# Side-chain preferences of an antibody Fv modelled against a molybdopterin synthase subunit

The target was the molybdopterin synthase sulfur carrier subunit from Bacillaceae.

Target sequence: MIKVLLFAHLKDALGKEEVSIDAAGLTIAAVKEKLAADFKLEGLDAVMAAVNEEFADEDTVVTDGDIVAFIPPVSGG

Starting Fv, numbered sequentially along each chain: VH: QVQLVQSGAEVKKPGASVKVSCKAFGYDILGEATHWVRQAPGQGLEWVGWIIALVGLTNYAQKFQGRVTMTRDTSISTAYMELSRLRSDDTAVYYCARNDMYREALDIWGQGTMVTVSS VL: DIQMTQSPSSVSASVGDRVTIACRASESISSYLNWYQQRPGKAPQLLIYAASTLQSGVPSRFSGSGSGTDFTLTINSLQPEDFATYYCQQSYSISSTFGGGTKLEIK

Here is the predicted structure of the unmutated complex.
């Protein structure tokens, strides 16, 4: 199980600021896909990701007990 | 009413550290970023860094990397900035400001904290 | 870091004048450009975000334009309270930067 924290319009779309999901062993990219599928959550393609207080890349693998944050982009790019 | 209230002015000697507090009223610091911006006397604004309180994620301007630490205490809605190994050119007013994640702009500013570094 | 170049560094003008202030980014920042007003001895206040959107409570005599690298703040029909220093800020990068400021002085 991992805890996912959401901000701004992502939080609004889910209706709550956190959700726990069974995603240990997945990459950040795969976690985004799971959230999109399981919760119909859009807008995850351009977000910043953090794992346990550190920035994370799309290829970062999450483990059981991790805290994952998806932060709307501070860049328009 | 939404506001940020900062700790009082500080006078420090070179080599010391300073820790400035920034308490939020009327909103939850967890869902936003808190930025720190400084202004030396007669000079412009200089970005120092930010913290996202819910996550504890920080990002610092390169010139402060290794000397600045940003922390928070969510139970009292307070952000902190600590600057170490102070030198005379760190003399400035230090502001905290809320970055609204919807606007990506600093929409609420603290009153500023004067930090004077002198021998 | 993205450098923000503001011009002019100061401008002298009269009540009722129209003033423009320029801000240039060292690389494209899309429309992630904010403008702040700072009165002497006071904290900055947000005027404009997203290059052209006025913050709530800001008078309509202020306007912003531009995208990419070149941005302009315009103040139409200056009022006495508009004599202050103005800063641009890019919020495109996770490491934000400010322009050097433009001091608007009474002629």
């Amino acid at each position: 199980m991992i805890k996912v924290l959401l901000f701004a319009h992502l939080k609004d779309a889910l209706g709550k600021e956190e959700v726990s999901i069974d995603a240990a062993g997945l990459t950040i990219a795969a976690v985004k896909e799971k959230l999109a599928a399981d919760f119909k959550l859009e807008g995850l393609d351009a977000v910043m990701a953090a794992v346990n207080e550190e920035f994370a890349d799309e290829d970062t693998v999450v483990t059981d007990g991790d805290i994952v944050a998806f932060i709307p982009p501070v860049s328009g790019g | 009413q939404v506001q940020l209230v900062q700790s009082g002015a500080e006078v420090k000697k070179p080599g010391a550290s300073v820790k400035v507090s920034c308490k939020a009223f009327g909103y939850d610091i967890l869902g936003e970023a808190t930025h720190w911006v400084r202004q030396a006397p007669g000079q412009g604004l200089e970005w120092v860094g930010w913290i996202i309180a819910l996550v504890g994620l920080t990002n610092y301007a390169q010139k402060f990397q290794g000397r600045v630490t940003m922390t928070r205490d969510t139970s009292i809605s307070t952000a902190y900035m600590e600057l170490s190994r102070l030198r005379s050119d760190d003399t400035a007013v230090y502001y905290c400001a809320r970055n609204d994640m919807y606007r990506e702009a600093l929409d609420i500013w603290g009153q500023g904290t004067m930090v004077t570094v002198s021998s | 870091d993205i450098q923000m170049t503001q011009s002019p560094s100061s401008v002298s003008a009269s009540v009722g004048d129209r003033v423009t202030i320029a801000c240039r980014a060292s690389e494209s920042i899309s429309s992630y450009l904010n403008w702040y007003q700072q009165r002497p001895g006071k904290a900055p206040q947000l005027l404009i975000y997203a290059a052209s959107t006025l913050q709530s409570g800001v008078p309509s005599r202020f306007s912003g334009s531009g995208s990419g690298t070149d941005f302009t703040l315009t103040i139409n029909s200056l009022q006495p309270e508009d004599f202050a220093t103005y800063y641009c800020q890019q919020s495109y990068s996770i490491s934000s930067t400010f322009g050097g400021g433009t001091k608007l002085e009474i002629k």

All structures, and every gain or loss in affinity, were estimated by computation rather than measured.

## Round 1

VH A33->F and VL S30->G together increased predicted affinity, and the variant became the reference. In CDR-H1, the alanine had made no stable contact, whereas the phenylalanine reached target M48 and I71. VL position 30 stayed out of contact, and VL I94 lost target V74. Covering more nonpolar surface was the likeliest benefit, although neither mutation was tested alone.

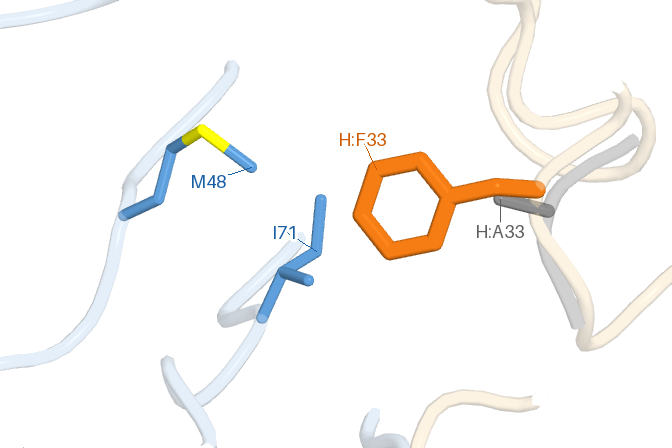
VH A33->F beside target M48 and I71, with the old side chain gray, the new one orange and target residues blue. Here and below, any dashes link polar atoms that lie close in one sampled model; only those that persist from model to model count as bonds in the text.

## Round 2

Combining VH Y102->F with VL I94->L caused a large predicted loss. VH Y102 had rested against target A8 and D12, hydrogen-bonding to D12 and the A8 backbone, while VL I94 had contacted target F55. The variant could not be placed reliably, so the missing tyrosine hydroxyl was only a possible cause.

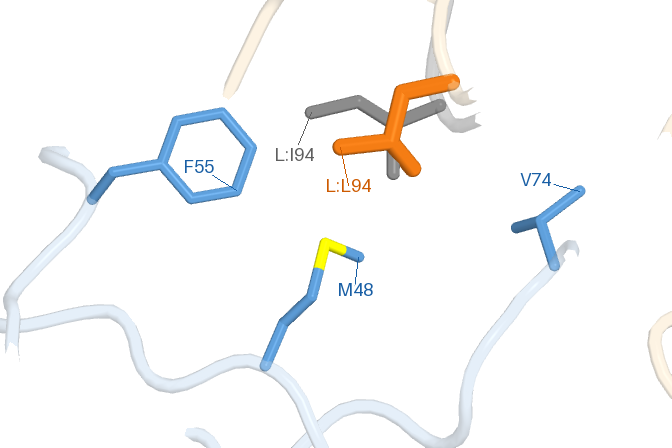
VL I94->L near target M48, F55 and V74.

## Round 3

Predicted affinity decreased with VH V55->I, M101->F and E104->L plus VL Y92->G. VH I55 exchanged target F7 for L5 and I71, and VH F101 added target A8 and P72. However, VH L104 lacked the glutamate's hydrogen bond to the target V74 backbone, VH F33 lost target M48 and I71, and VH W50 also lost M48. The new packing may have come at the expense of established contacts.

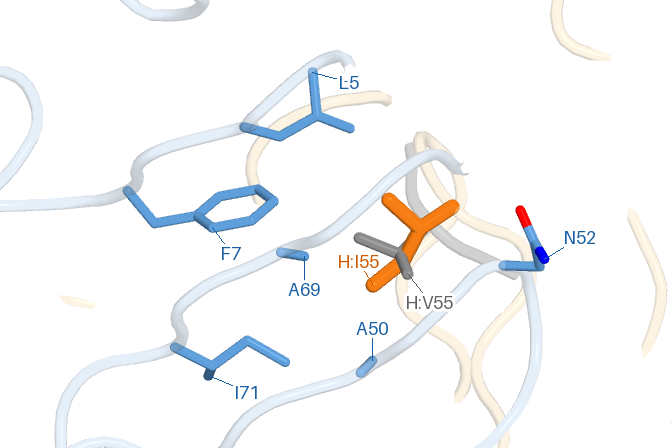
VH V55->I among target L5, F7, A69 and I71.

## Round 4

A variant carrying VH L54->I, M101->V and Y102->W with VL Y32->L was expected to be a much weaker binder. The original VH residues had covered target L5, F7, A8, D12 and I71, and VL Y32 had hydrogen-bonded to the target S75 backbone. No dependable complex emerged to show which change mattered.

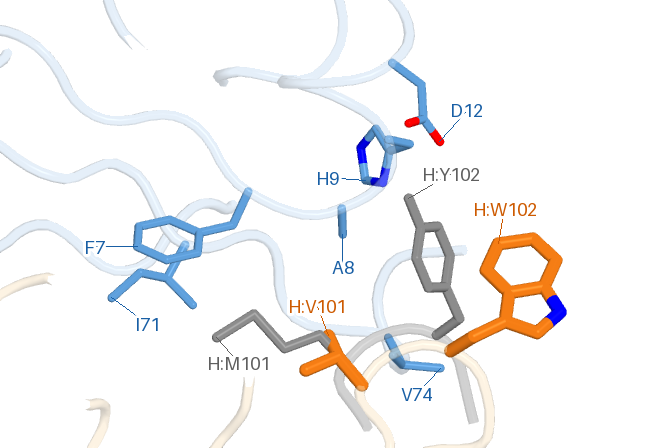
VH Y102->W and M101->V, superimposed on the reference pose, near target F7, A8, D12 and I71.

## Round 5

VH E32->Y, F33->A and M101->L, together with VL S93->M, sharply decreased predicted affinity. Of the replaced residues, only VH F33 and M101 had made steady contacts, spanning target M48, I71 and F7. The binding mode became uncertain. Since the starting design had formed an interface with VH A33, that reversion alone seemed an insufficient explanation.

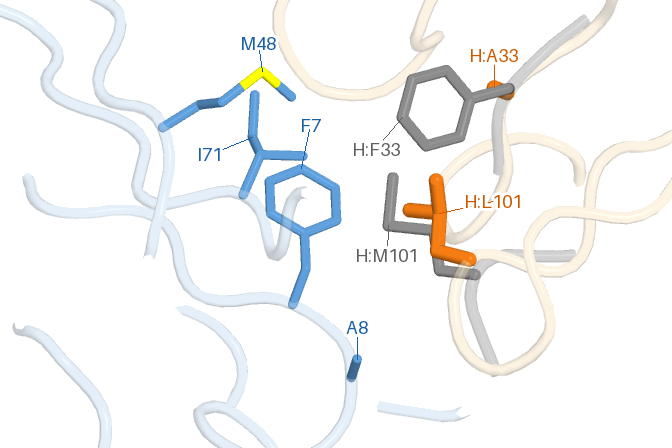
VH M101->L and F33->A beside target F7, M48 and I71.

## Round 6

A large predicted loss followed VH G31->L and W50->Q. The glycine had only grazed target F7, but the tryptophan had lain against target M48 and F55. A smaller, polar glutamine was plausibly a poor cover for that hydrophobic patch, though no trustworthy pose was available to confirm this.

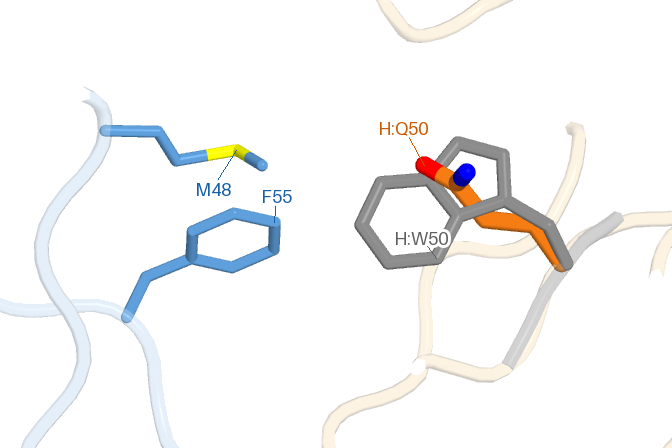
VH W50->Q, overlaid on the reference pose, with target M48 and F55.

## Round 7

With VH W50->F, N59->V and M101->V plus VL Y32->K, predicted affinity fell steeply. In the reference, VH W50 and N59 had shared target F55, VH M101 had contacted target F7 and I71, and VL Y32 had engaged target S75. The model settled on no clear arrangement, leaving the individual effects unresolved.

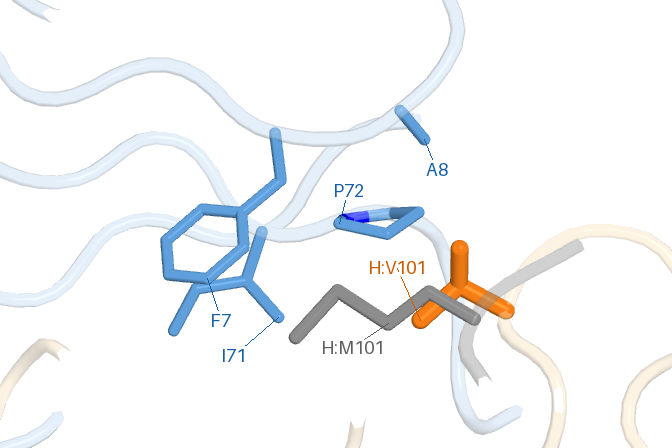
VH M101->V near target F7, A8, I71 and P72.

## Round 8

VH M101->F with VL S31->N produced a predicted loss. VL position 31 made no stable contact in either form. The new phenylalanine kept target F7 and I71 and added A8, and VL Y92 reached target G77, but VH F33 lost target M48. As in round 3, a rigid ring replacing flexible methionine may have disturbed neighbouring packing.

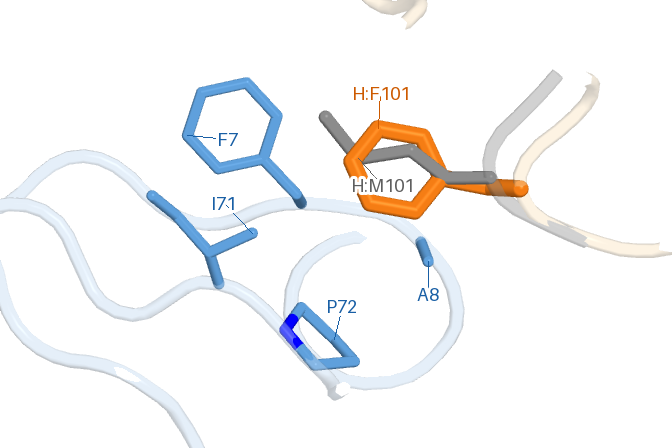
VH M101->F beside target F7, A8, I71 and P72.

## Round 9

The combination of VH L54->K, V55->I, M101->F and E104->L was expected to be a weaker binder. The lysine retained target L5 and F7 while forming a salt bridge and a backbone hydrogen bond with target E17, and the other new side chains also extended their packing. Against this, VH D28 approached the like-charged E17, VH F33 lost target M48 and I71, and VH W50 lost M48. These costs apparently outweighed the additions.

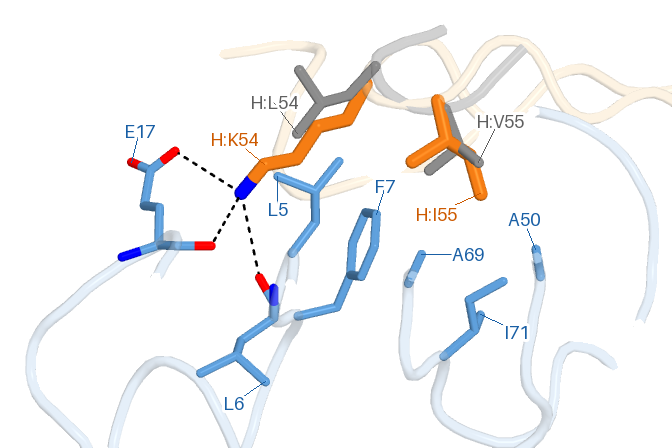
VH V55->I and L54->K among target L5, F7, E17, A69 and I71.

## Round 10

Introducing VH T58->I and Y102->T decreased predicted affinity. VH position 58 merely brushed target F55 before and after. VH T102 still touched target A8, but lost the tyrosine's hydrogen bonds and its contact with target D12, suggesting that a hydroxyl needed a long side chain to be useful here.

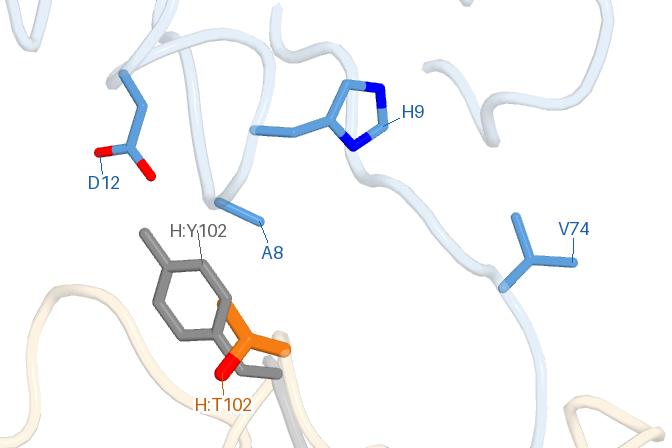
VH Y102->T near target A8, H9 and D12.

## Round 11

VH Y102->I and VL Y32->F led to a predicted loss. Neither replacement held a steady contact, so the hydrogen bonds to target A8, D12 and S75 disappeared, and VH W50 also parted from target M48. The removal of either tyrosine could have been responsible.

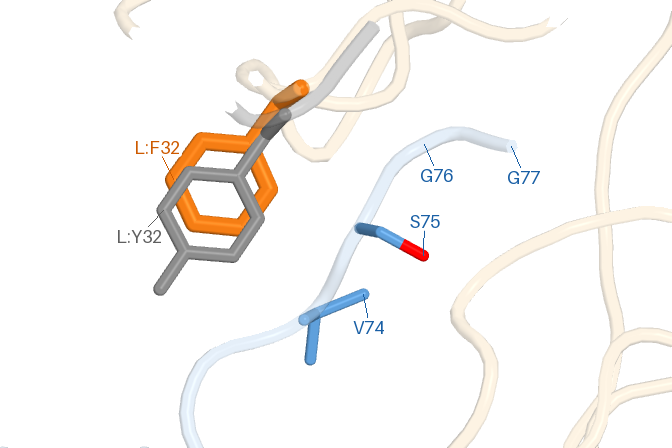
VL Y32->F alongside target V74, S75, G76 and G77.

## Round 12

Predicted affinity decreased greatly with VH I52->Y and Y102->K. The isoleucine had sat against target F7 and I71, where tyrosine may have been too bulky. Lysine could in principle have paired with target D12, but no reliable structure supported either idea.

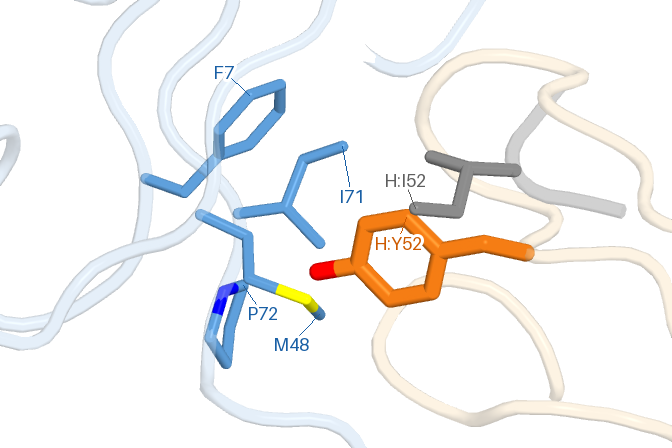
VH I52->Y beside target F7, M48 and I71.

## Round 13

VH E104->L with VL I94->R gave a predicted gain and became the new reference. The leucine gave up a hydrogen bond to the target V74 backbone but packed against both V74 and S75. The arginine kept target F55 and added M48, probably using its long aliphatic stem or flat guanidinium group, since it formed no salt bridge. VH E104->L had also appeared in the predicted losses of rounds 3 and 9, so its own contribution remained uncertain.

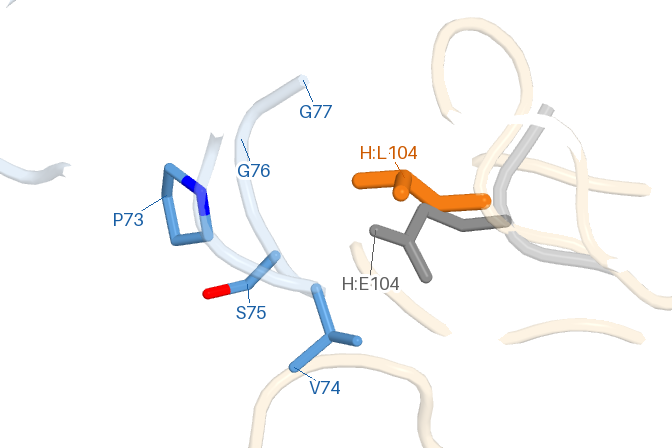
VH E104->L alongside target P73, V74, S75 and G76.

## Round 14

Pairing VH G31->Y with M101->I resulted in a large predicted loss. The tyrosine reached target F7, K11 and E17, hydrogen-bonding to the last. The isoleucine, however, contacted target P72 in place of F7 and I71, while VH F33 lost target M48 and VH Y102 lost target A8. A branched side chain at VH 101 may have unsettled the centre of the interface.

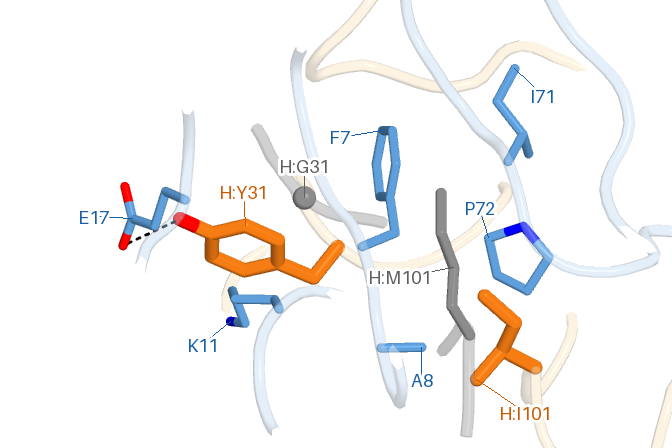
VH M101->I and G31->Y with target F7, K11, E17, I71 and P72.

## Round 15

The variant with VH G31->L and Y102->F was expected to be a far weaker binder. The leucine only skimmed target F7 and K11. The phenylalanine lay against target A8 and H9, but lacked the hydrogen bonds to A8 and D12, again implicating the tyrosine hydroxyl without isolating it.

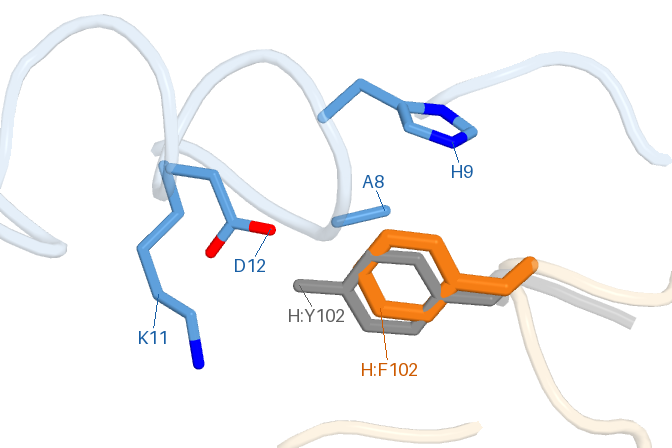
VH Y102->F near target A8, H9, K11 and D12.

## Round 16

VH G31->Y, L54->K and R103->I with VL S91->A increased predicted affinity, and all were carried into the reference. VH Y31 packed against target F7 and E17 and hydrogen-bonded to E17. VH K54 preserved the leucine's contacts with target L5 and F7 and added a salt bridge to target E18. VH position 103 remained out of contact, and VL position 91 remained marginal. The tyrosine and lysine had each appeared earlier in predicted losses that also replaced VH M101, suggesting that their polar contacts could help when the central packing was intact.

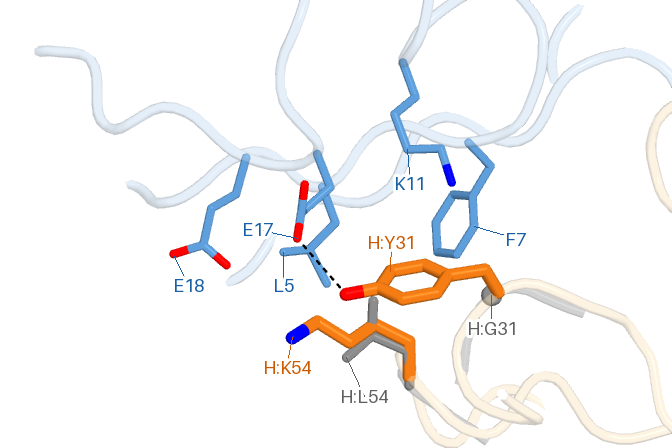
VH L54->K and G31->Y among target L5, F7, E17 and E18.

## Round 17

VH M101->Y and VL Y92->Q brought a large decrease in predicted affinity. VL Q92 added backbone hydrogen bonds to target G76 and G77, but VH Y101 left target F7 and I71 for A8 and P72. VH Y31 also lost target F7, and VH F33 and W50 lost target M48. Extra bonds to the target's tail seemingly could not replace this hydrophobic packing.

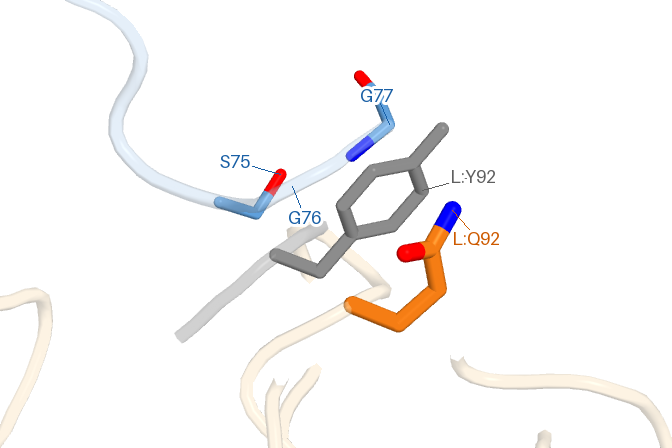
VL Y92->Q alongside target S75, G76 and G77.

## The final design and what the target favored

The best design came from round 16 and was expected to be a much stronger binder than the starting Fv, with a confidently modelled interface. It carried VH G31->Y, A33->F, L54->K, R103->I and E104->L, and VL S30->G, S91->A and I94->R.

Final sequence: VH: QVQLVQSGAEVKKPGASVKVSCKAFGYDILYEFTHWVRQAPGQGLEWVGWIIAKVGLTNYAQKFQGRVTMTRDTSISTAYMELSRLRSDDTAVYYCARNDMYILALDIWGQGTMVTVSS VL: DIQMTQSPSSVSASVGDRVTIACRASESIGSYLNWYQQRPGKAPQLLIYAASTLQSGVPSRFSGSGSGTDFTLTINSLQPEDFATYYCQQAYSRSSTFGGGTKLEIK

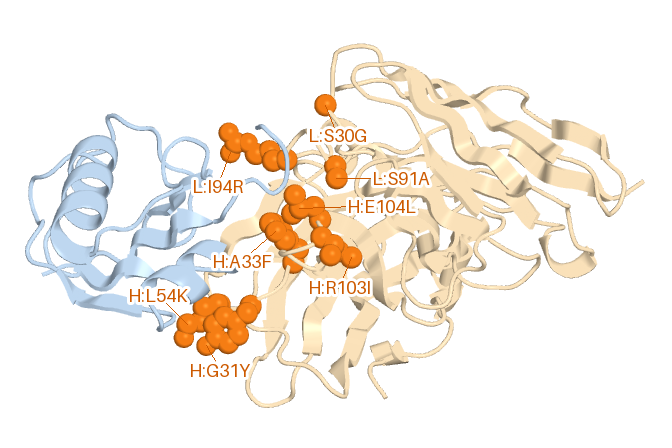
The final complex, with the target pale blue, the binder pale orange and side chains that differ from the start as orange spheres.

The predictions favored close hydrophobic coverage of target F7, M48, F55 and I71, supplied by aromatic VH F33 and W50, aliphatic VH I52, V55 and L57, and flexible VH M101. Around this core, they favored side chains that combined packing with a polar bond: VH Y102 to target D12, VH Y31 to target E17 and VH K54 to target E18. Framework VH R72 also paired with target E53. VL R94 extended the coverage of target M48 and F55, while VH L104 and VL Y92 met target V74 and S75, respectively.

The predictions argued most consistently against replacing VH M101 or Y102. Every such variant showed a predicted loss, as did those altering VH W50 or I52, although other mutations were always present. Additional contacts at the rim were favored only in designs that preserved the packing on target F7, M48 and I71.